User: Which surface of this serine/threonine protein phosphatase does the minibinder cover?

Target: MQEAKNTARSLVRLGYDGLVYKTFRGHMAKERFEHEVRVLNYLQKQGCTFVPRVVETIPEDLFLVTTNCGKRVERLTEDKLRQIYAELEQYGVRHEDPYTRNVTYDLKLGRFCLIDFEFATILEQPDIGPPPPPPDPADQGPRGW

Starting binder: QNFSKKVISPGDDLFDYLVILADQGNSEEIKKEMLKHFLAFLELNKLSISQMPALKEVLLSRMTSEEHKKKFIEAYDLVIELYKEYVAQ

Co-folded model of the target and the binder:
């Protein structure tokens, strides 16, 4: 099992089976887990293909297993970044953390994909989920990270 | 709210990704990764190598930045040469 992310808020590991294993922890971990599952299931129902699909959950452990959307990219142009997050909104979801760090490239789909939906807004249900993080100064204009 | 799906243009994202990889360096690991993604792209889209010159011209026609065009051409030329070496073995 390869460790892909290990922070105070989550542990993300890659399995030899090609799946992603995410454990939520820290502040509002239960709410973030429940909401990410809710958003991913909603996107699957809407037919969005460029996001992780839920494979398994263990709610007692705040443990989520998803499909792998490929490796994170280091940078994108501002236009490409705006394009992919706008494309997500066509499926009824605003990501709320619209940075390059949440973009991957999926070899199987031949396209960029989006991950990490714990703060996303389902536009039809805007009051559901944990409060989004404070705005990052980078959200005010061109990339700063 | 419009929930219709947008058609993804073949090759736009791939070559943006190949440019990102090439900007990281020219190690054998980077070259293998570039070739792997290119081979997967050909298979996914049912494309042959003979169609790549036409695709190149389509992708170039969508670019406005001379710097972007230069980086694209460099990544394109490299991956085509990697493909030629690959099939020659």
């Amino acid at each position: 099992m390869q460790e892909a992310k290990n922070t105070a808020r989550s542990l993300v590991r890659l399995g030899y089976d090609g799946l992603v294993y995410k454990t939520f922890r820290g502040h509002m971990a239960k709410e973030r887990f429940e909401h990410e599952v809710r958003v991913l299931n909603y996107l699957q129902k809407q037919g969005c293909t460029f996001v992780p699909r839920v494979v398994e959950t263990i709610p007692e452990d705040l443990f989520l297993v998803t499909t792998n959307c490929g490796k994170r990219v280091e940078r994108l142009t501002e236009d490409k970044l705006r394009q992919i997050y706008a494309e997500l909104e066509q499926y009824g979801v605003r990501h709320e953390d619209p940075y390059t760090r949440n973009v991957t490239y999926d070899l199987k789909l031949g396209r960029f994909c989006l991950i990490d939906f714990e703060f996303a807004t389902i536009l039809e249900q805007p009051d559901i989920g944990p409060p989004p993080p404070p705005p990052d100064p980078a959200d005010q204009g061109p990339r700063g990270w | 709210q419009n929930f219709s799906k947008k058609v993804i243009s073949p090759g736009d994202d791939l070559f943006d990704y190949l440019v990102i990889l090439a900007d990281q360096g020219n190690s054998e690991e980077i070259k293998k990764e570039m070739l792997k993604h290119f081979l997967a792209f050909l298979e996914l889209n049912k494309l042959s190598i003979s169609q790549m010159p036409a695709l190149k011209e389509v992708l170039l026609s969508r670019m406005t930045s001379e710097e972007h065009k230069k980086k694209f051409i460099e990544a394109y030329d490299l991956v085509i040469e990697l493909y030629k070496e690959y099939v020659a073995q």

Expert: It covers strand residues Tyr105, Arg111 and Phe112, loop residues from Lys71 to Arg75 and Leu107 to Leu109, and Lys80 on a helix. The binder's first two helices meet this patch, setting acidic side chains against its charges and hydrophobic ones against its rings and aliphatic groups. All structures and binding effects here are a model's predictions, presumably reasonable but not measured.

User: Binder Leu44, in helix 2, rests against target Leu109. Tell me whether changing leucine 44 to aspartate affects binding.

Expert: It seems to: predicted binding weakens. Aspartate only grazes target Leu107 and Lys108, while binder Leu14 and Ala40 lose their contacts with target Tyr105 and Leu107. A short, charged side chain probably suits this hydrophobic stretch poorly. The parent, meaning the best design so far, stays.

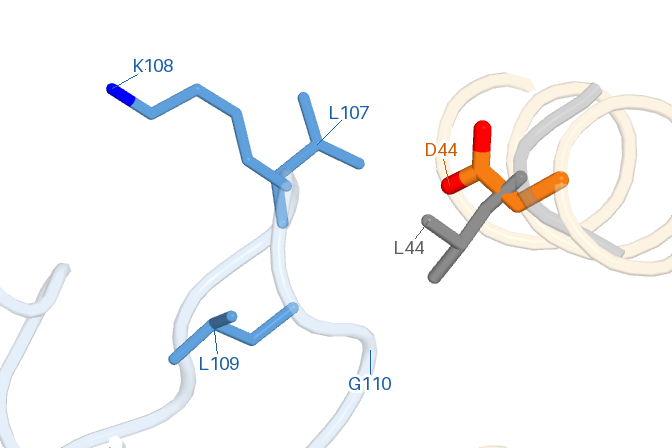
Leucine 44 to aspartate near target Leu107, Lys108 and Leu109, with the old side chain gray, the new one orange and target residues blue. Dashes in these pictures mark polar contacts in a single prediction; a bond that most other predictions lack is treated as absent in the text.

User: Binder Asn2 lies in a loop, with no steady target contact. How would you characterise the impact of asparagine 2 to leucine on the bound state?

Expert: The modelled bound state is essentially unaltered. Leucine finds no lasting partner either, so the substitution is dropped.

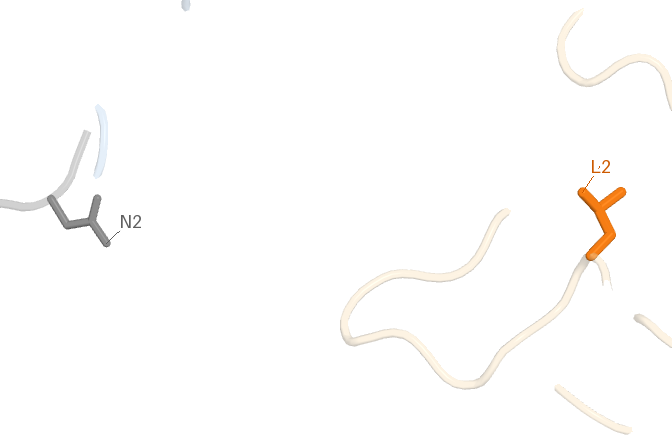
Asparagine 2 to leucine, with the old binder laid onto the new pose and no target residue near enough to draw.

User: Binder Asp13, in helix 1, forms a salt bridge with target Lys80, touches Arg111 and Phe112, and hydrogen bonds to the Phe112 backbone. Does the aspartate 13 to glutamate variant hold on as well?

Expert: No, it is predicted to hold on less well. Glutamate keeps all those interactions, but binder Leu14 loses target Tyr105. Perhaps accommodating the longer side chain nudges the helix. Aspartate stays.

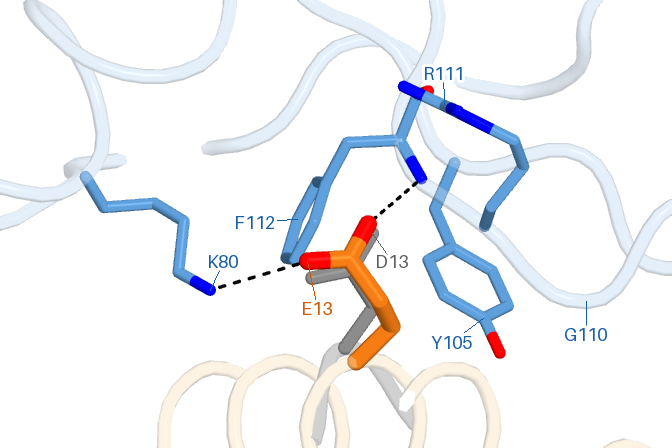
Aspartate 13 to glutamate beside target Lys80, Arg111 and Phe112.

User: Binder Asp23, further along helix 1, forms a salt bridge with target Arg75. Suppose we change aspartate 23 to glutamate. What happens?

Expert: Probably little change in predicted binding. Glutamate keeps the bridge and also leans against Arg75, whose flexible side chain can presumably meet either acid. The parent stands.

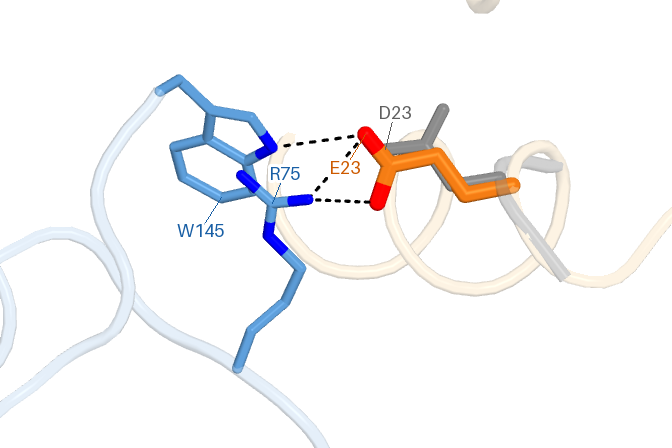
Aspartate 23 to glutamate near target Arg75 and Trp145.

User: Binder Ile20, in helix 1, sits against target Val73. Tell me whether isoleucine 20 to serine affects binding.

Expert: It seems to: predicted binding improves greatly. Serine gives up the Val73 contact and hydrogen bonds to the backbone of target Arg75. A small hydroxyl side chain likely fits against this loop's polar backbone better than a bulky, branched one. Binder Lys71 also comes close to target Arg75, despite their like charges. This variant becomes the parent.

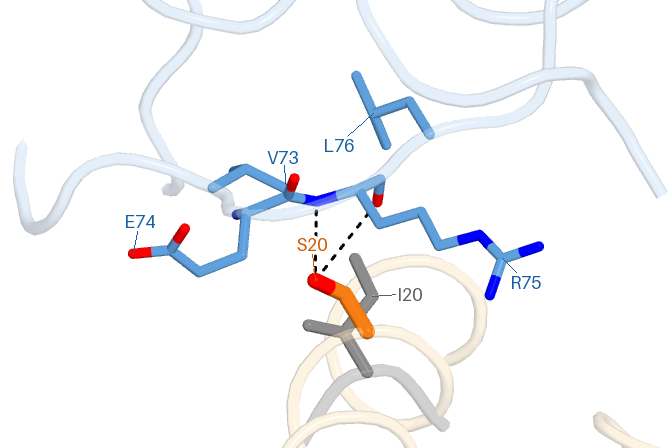
Isoleucine 20 to serine beside target Val73, Glu74 and Arg75.

User: Binder Lys84, in helix 4, has no regular partner on the target. What does lysine 84 to glutamate do to the bound state?

Expert: Its computed stability is about the same. Glutamate also stays clear of the target, which may be why reversing the charge matters little, although binder Glu67 loses touch with target Trp145. Lysine stays.

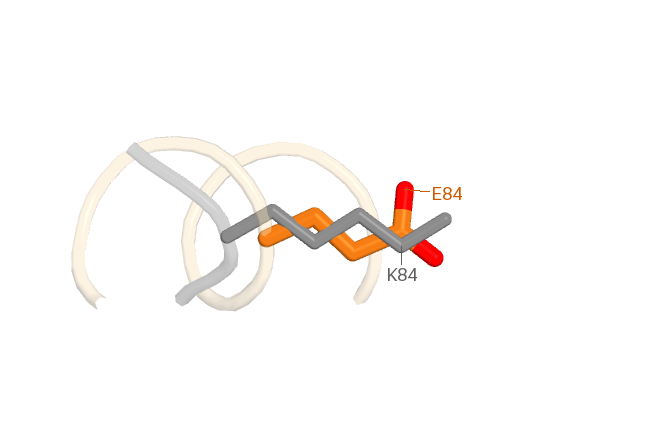
Lysine 84 to glutamate, with no target residue near enough to draw.

User: Binder Asp13 engages target Lys80, Arg111 and Phe112. Does the aspartate 13 to tyrosine variant still grip as well?

Expert: No, predicted binding is far weaker, and the model cannot place the binder with confidence. That leaves no trustworthy contacts to read, but a large neutral ring cannot form the salt bridge and may crowd the site. Aspartate is kept.

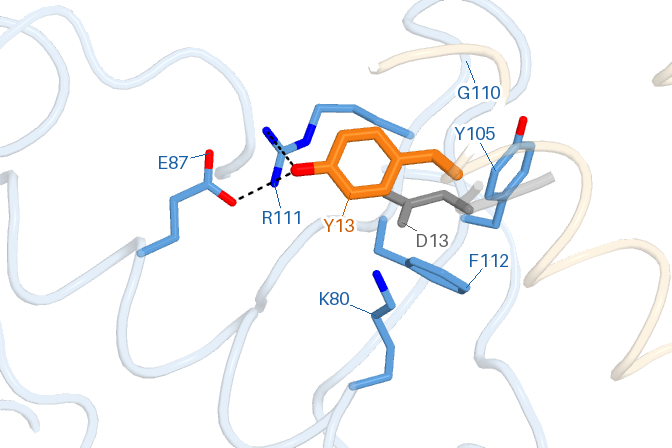
Aspartate 13 to tyrosine, shown with target Lys80, Tyr105, Arg111 and Phe112.

User: Binder Ser20 hydrogen bonds to the target's Arg75 backbone. Suppose serine 20 to threonine is introduced. What happens to binding?

Expert: It is expected to weaken. Threonine keeps the hydrogen bond and presses against Arg75, while binder Lys71 loses contact with target Trp145. A hydroxyl alone seems insufficient: threonine branches near the backbone, as isoleucine does, and there may be little room for that. Serine stays.

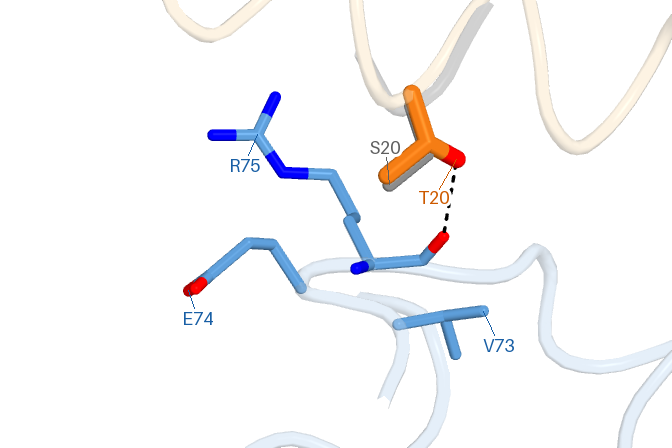
Serine 20 to threonine beside target Val73, Glu74 and Arg75.

User: Binder Pro10, early in helix 1, makes no consistent target contact. Tell me whether proline 10 to glutamine affects binding.

Expert: It seems to: modelled binding improves. Glutamine hydrogen bonds to the backbone of target Leu109 and lies against Gly110. Reaching this surface may help, as may freeing the binder's backbone from proline's ring. This variant, carrying Ser20 and Gln10, is the new parent.

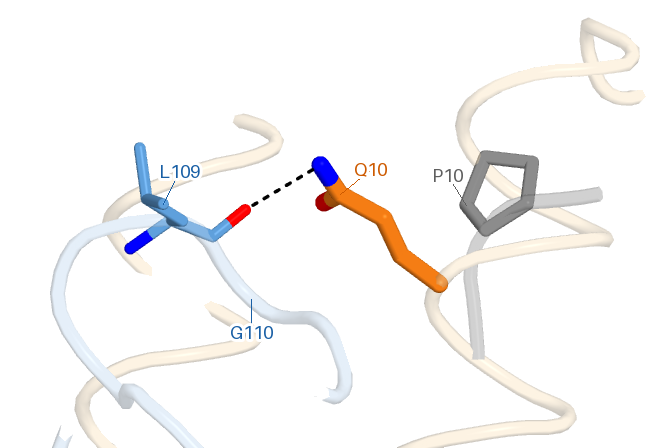
Proline 10 to glutamine beside target Leu109 and Gly110.

User: Binder Glu67, in helix 4, touches target Trp145. How would you characterise the impact of glutamate 67 to methionine?

Expert: The predicted bound state is about as stable. Methionine also meets Trp145, while binder Lys36 loses target Leu107. Extra hydrophobicity apparently buys little beside the target's last residue, so the parent stays.

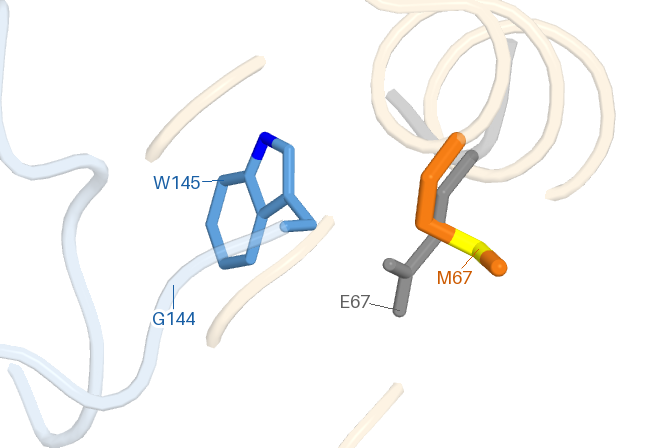
Glutamate 67 to methionine near target Gly144 and Trp145.

User: Binder Glu33, in helix 2, forms a salt bridge with the target's Lys71. Does the glutamate 33 to lysine variant hold on as well?

Expert: No, its predicted hold is weaker. The new lysine has no steady target contact. It cannot accept a hydrogen bond from target Lys71 and probably repels it. Glutamate stays.

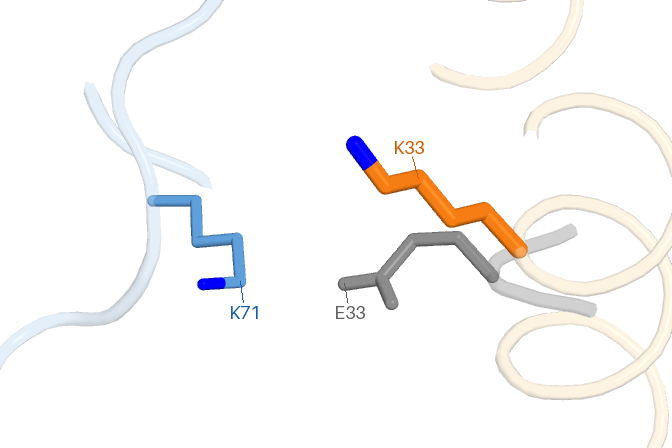
Glutamate 33 to lysine, shown with target Lys71.

User: The binder's own Lys71, in helix 4, touches target Trp145 and lies near Arg75. Suppose we change lysine 71 to tyrosine. What follows?

Expert: Probably little change in computed binding. Tyrosine keeps the Trp145 contact and removes the positive charge near Arg75, suggesting that this repulsion costs little. The substitution is not carried forward.

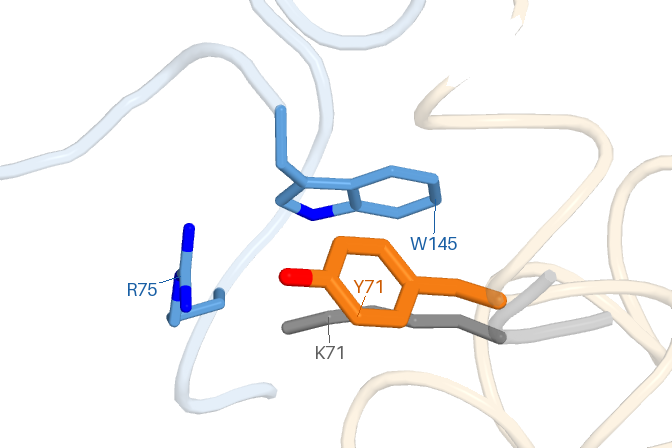
Binder lysine 71 to tyrosine near target Arg75 and Trp145.

User: Binder Glu33 still pairs with target Lys71. Tell me whether glutamate 33 to glutamine affects binding.

Expert: It doesn't appear to in the predictions. Glutamine replaces the salt bridge with a hydrogen bond to the same lysine. Given the lysine variant's result, this position seems to need a hydrogen bond acceptor more than a negative charge. The parent stands.

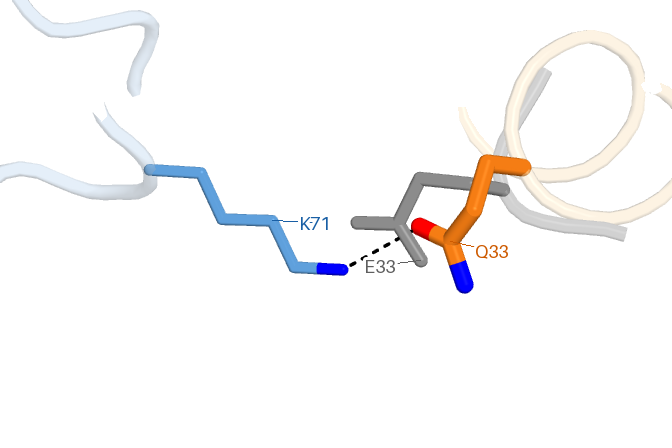
Glutamate 33 to glutamine beside target Lys71.

User: In the parent, binder Asp16 of helix 1 lies against target Phe112. What is the impact of aspartate 16 to methionine on the bound state?

Expert: Its modelled stability hardly changes. Methionine reaches target Leu76, Thr77, Lys80 and Trp145 as well as Phe112. The wider contact may only offset the loss of an acid near Lys80, though the contacts don't settle that. Aspartate stays.

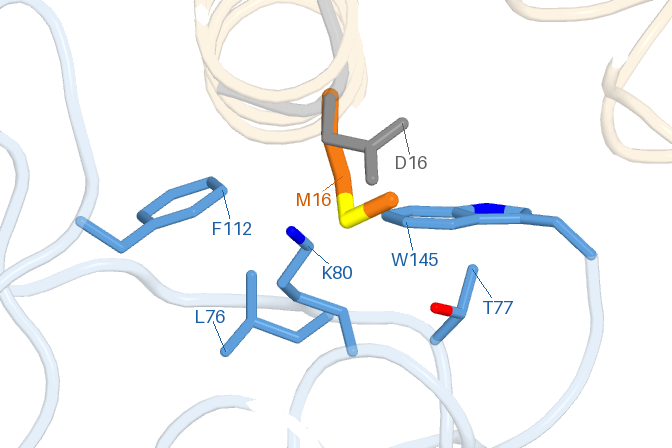
Aspartate 16 to methionine among target Leu76, Thr77, Lys80, Phe112 and Trp145.

User: Binder Asp13 bridges to target Lys80, touches Arg111 and bonds to the Phe112 backbone. Does the aspartate 13 to leucine variant hold on as well?

Expert: No, it is predicted to hold on far less well. The binder adopts a different pose, with leucine merely brushing target Lys71. Leucine resembles aspartate in shape but can make neither polar interaction. With the glutamate and tyrosine results, this suggests that both charge and short reach matter. The parent stays.

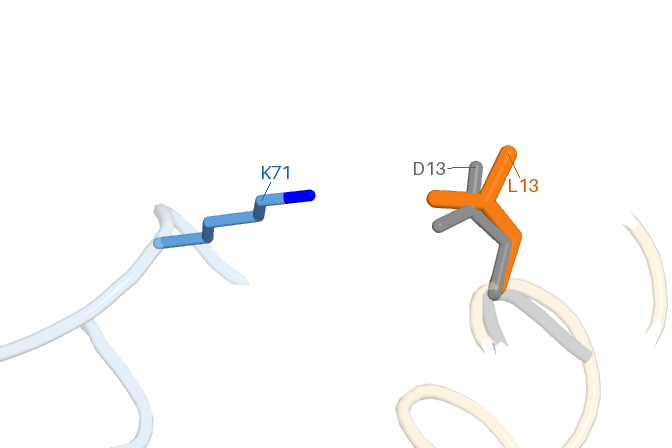
Aspartate 13 to leucine, with the old binder laid onto the new pose and target Lys71 drawn.

User: Binder Asp23 still forms its salt bridge with target Arg75. Suppose aspartate 23 to glutamate is introduced now, alongside Ser20 and Gln10. What happens?

Expert: Again, little change is expected. Glutamate preserves the bridge, so either length seems to serve in this parent too. Aspartate is retained.

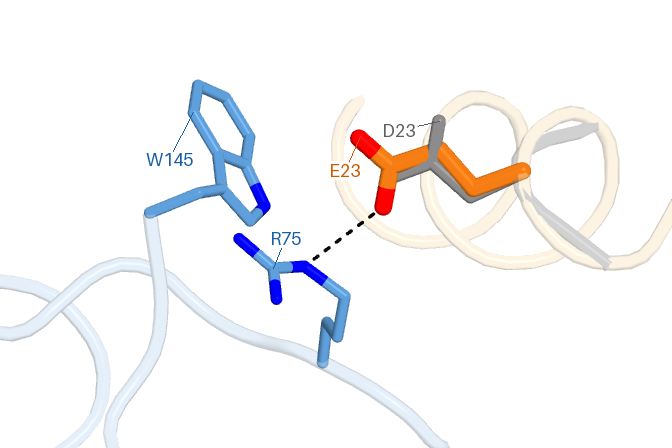
Aspartate 23 to glutamate, shown with target Arg75 and Trp145.

User: Binder Gln10 hydrogen bonds to the target's Leu109 backbone and touches Gly110. Tell me whether glutamine 10 to threonine affects binding.

Expert: It doesn't appear to: predicted binding is similar. Threonine keeps the Gly110 contact without the hydrogen bond. The gain over proline therefore more likely comes from touching Gly110, or from removing proline itself, than from that bond. Glutamine stays.

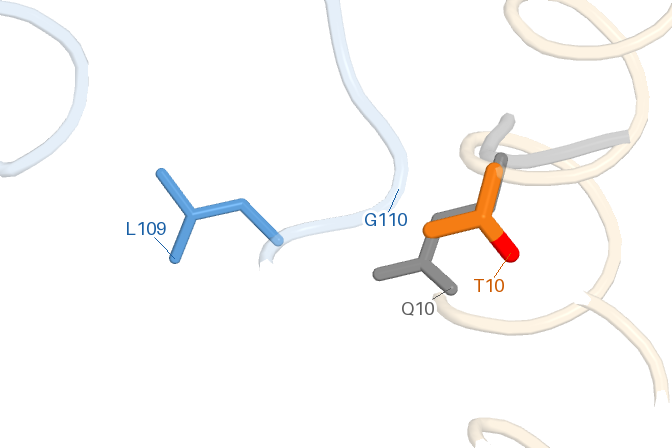
Glutamine 10 to threonine beside target Leu109 and Gly110.

User: Binder Leu14, in helix 1, only skims target Tyr105 in the parent. How would you characterise the impact of leucine 14 to methionine?

Expert: The computed bound state is much as before. Methionine settles against Tyr105 and binder His68 meets target Thr77, but binder Lys36 loses target Leu107. These shifts may cancel out, and leucine stays.

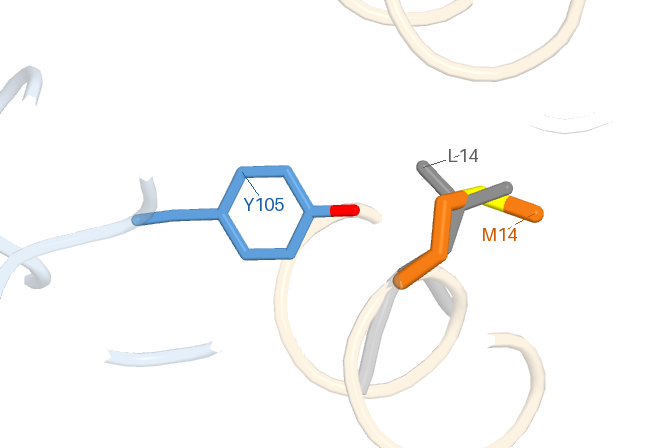
Leucine 14 to methionine beside target Tyr105.

User: Which design comes out best overall?

Expert: The one combining isoleucine 20 to serine with proline 10 to glutamine. It is predicted to bind far better than the start, and its interface is modelled with confidence.

Final binder: QNFSKKVISQGDDLFDYLVSLADQGNSEEIKKEMLKHFLAFLELNKLSISQMPALKEVLLSRMTSEEHKKKFIEAYDLVIELYKEYVAQ

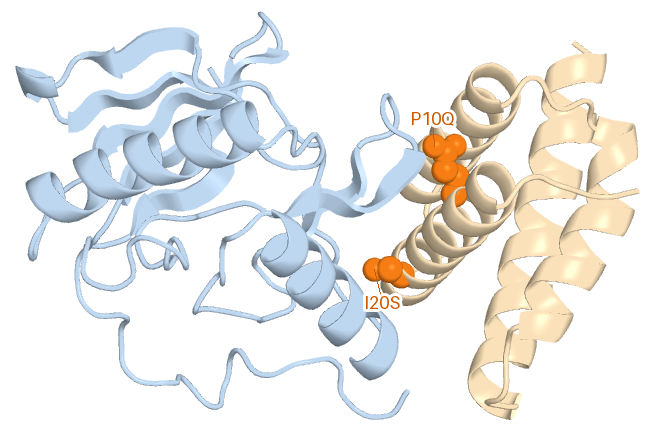
The whole final complex, with the target pale blue, the binder pale orange and side chains that differ from the start as orange spheres.

User: What does this target want from a binder?

Expert: The predictions favor aspartate at binder position 13, pairing with target Lys80 and the Phe112 backbone, and a small serine at 20, which in the final model hydrogen bonds to the backbone of target Glu74 and Arg75. They favor glutamine or threonine at 10, against target Gly110, either acid at 23, facing target Arg75, and glutamate or glutamine at 33, facing target Lys71.

Binder Tyr17 lies against target Val73, Tyr105 and Phe112, while binder Lys36, His37 and Ala40 cover target Leu107, though none of these is tested by substitution. Helix 4 reaches target Trp145, where more hydrophobic side chains at binder positions 67 and 71 bring no predicted gain.

The predictions argue against longer or hydrophobic side chains at binder position 13, branched ones at 20, proline at 10, lysine at 33 and aspartate in place of leucine at 44.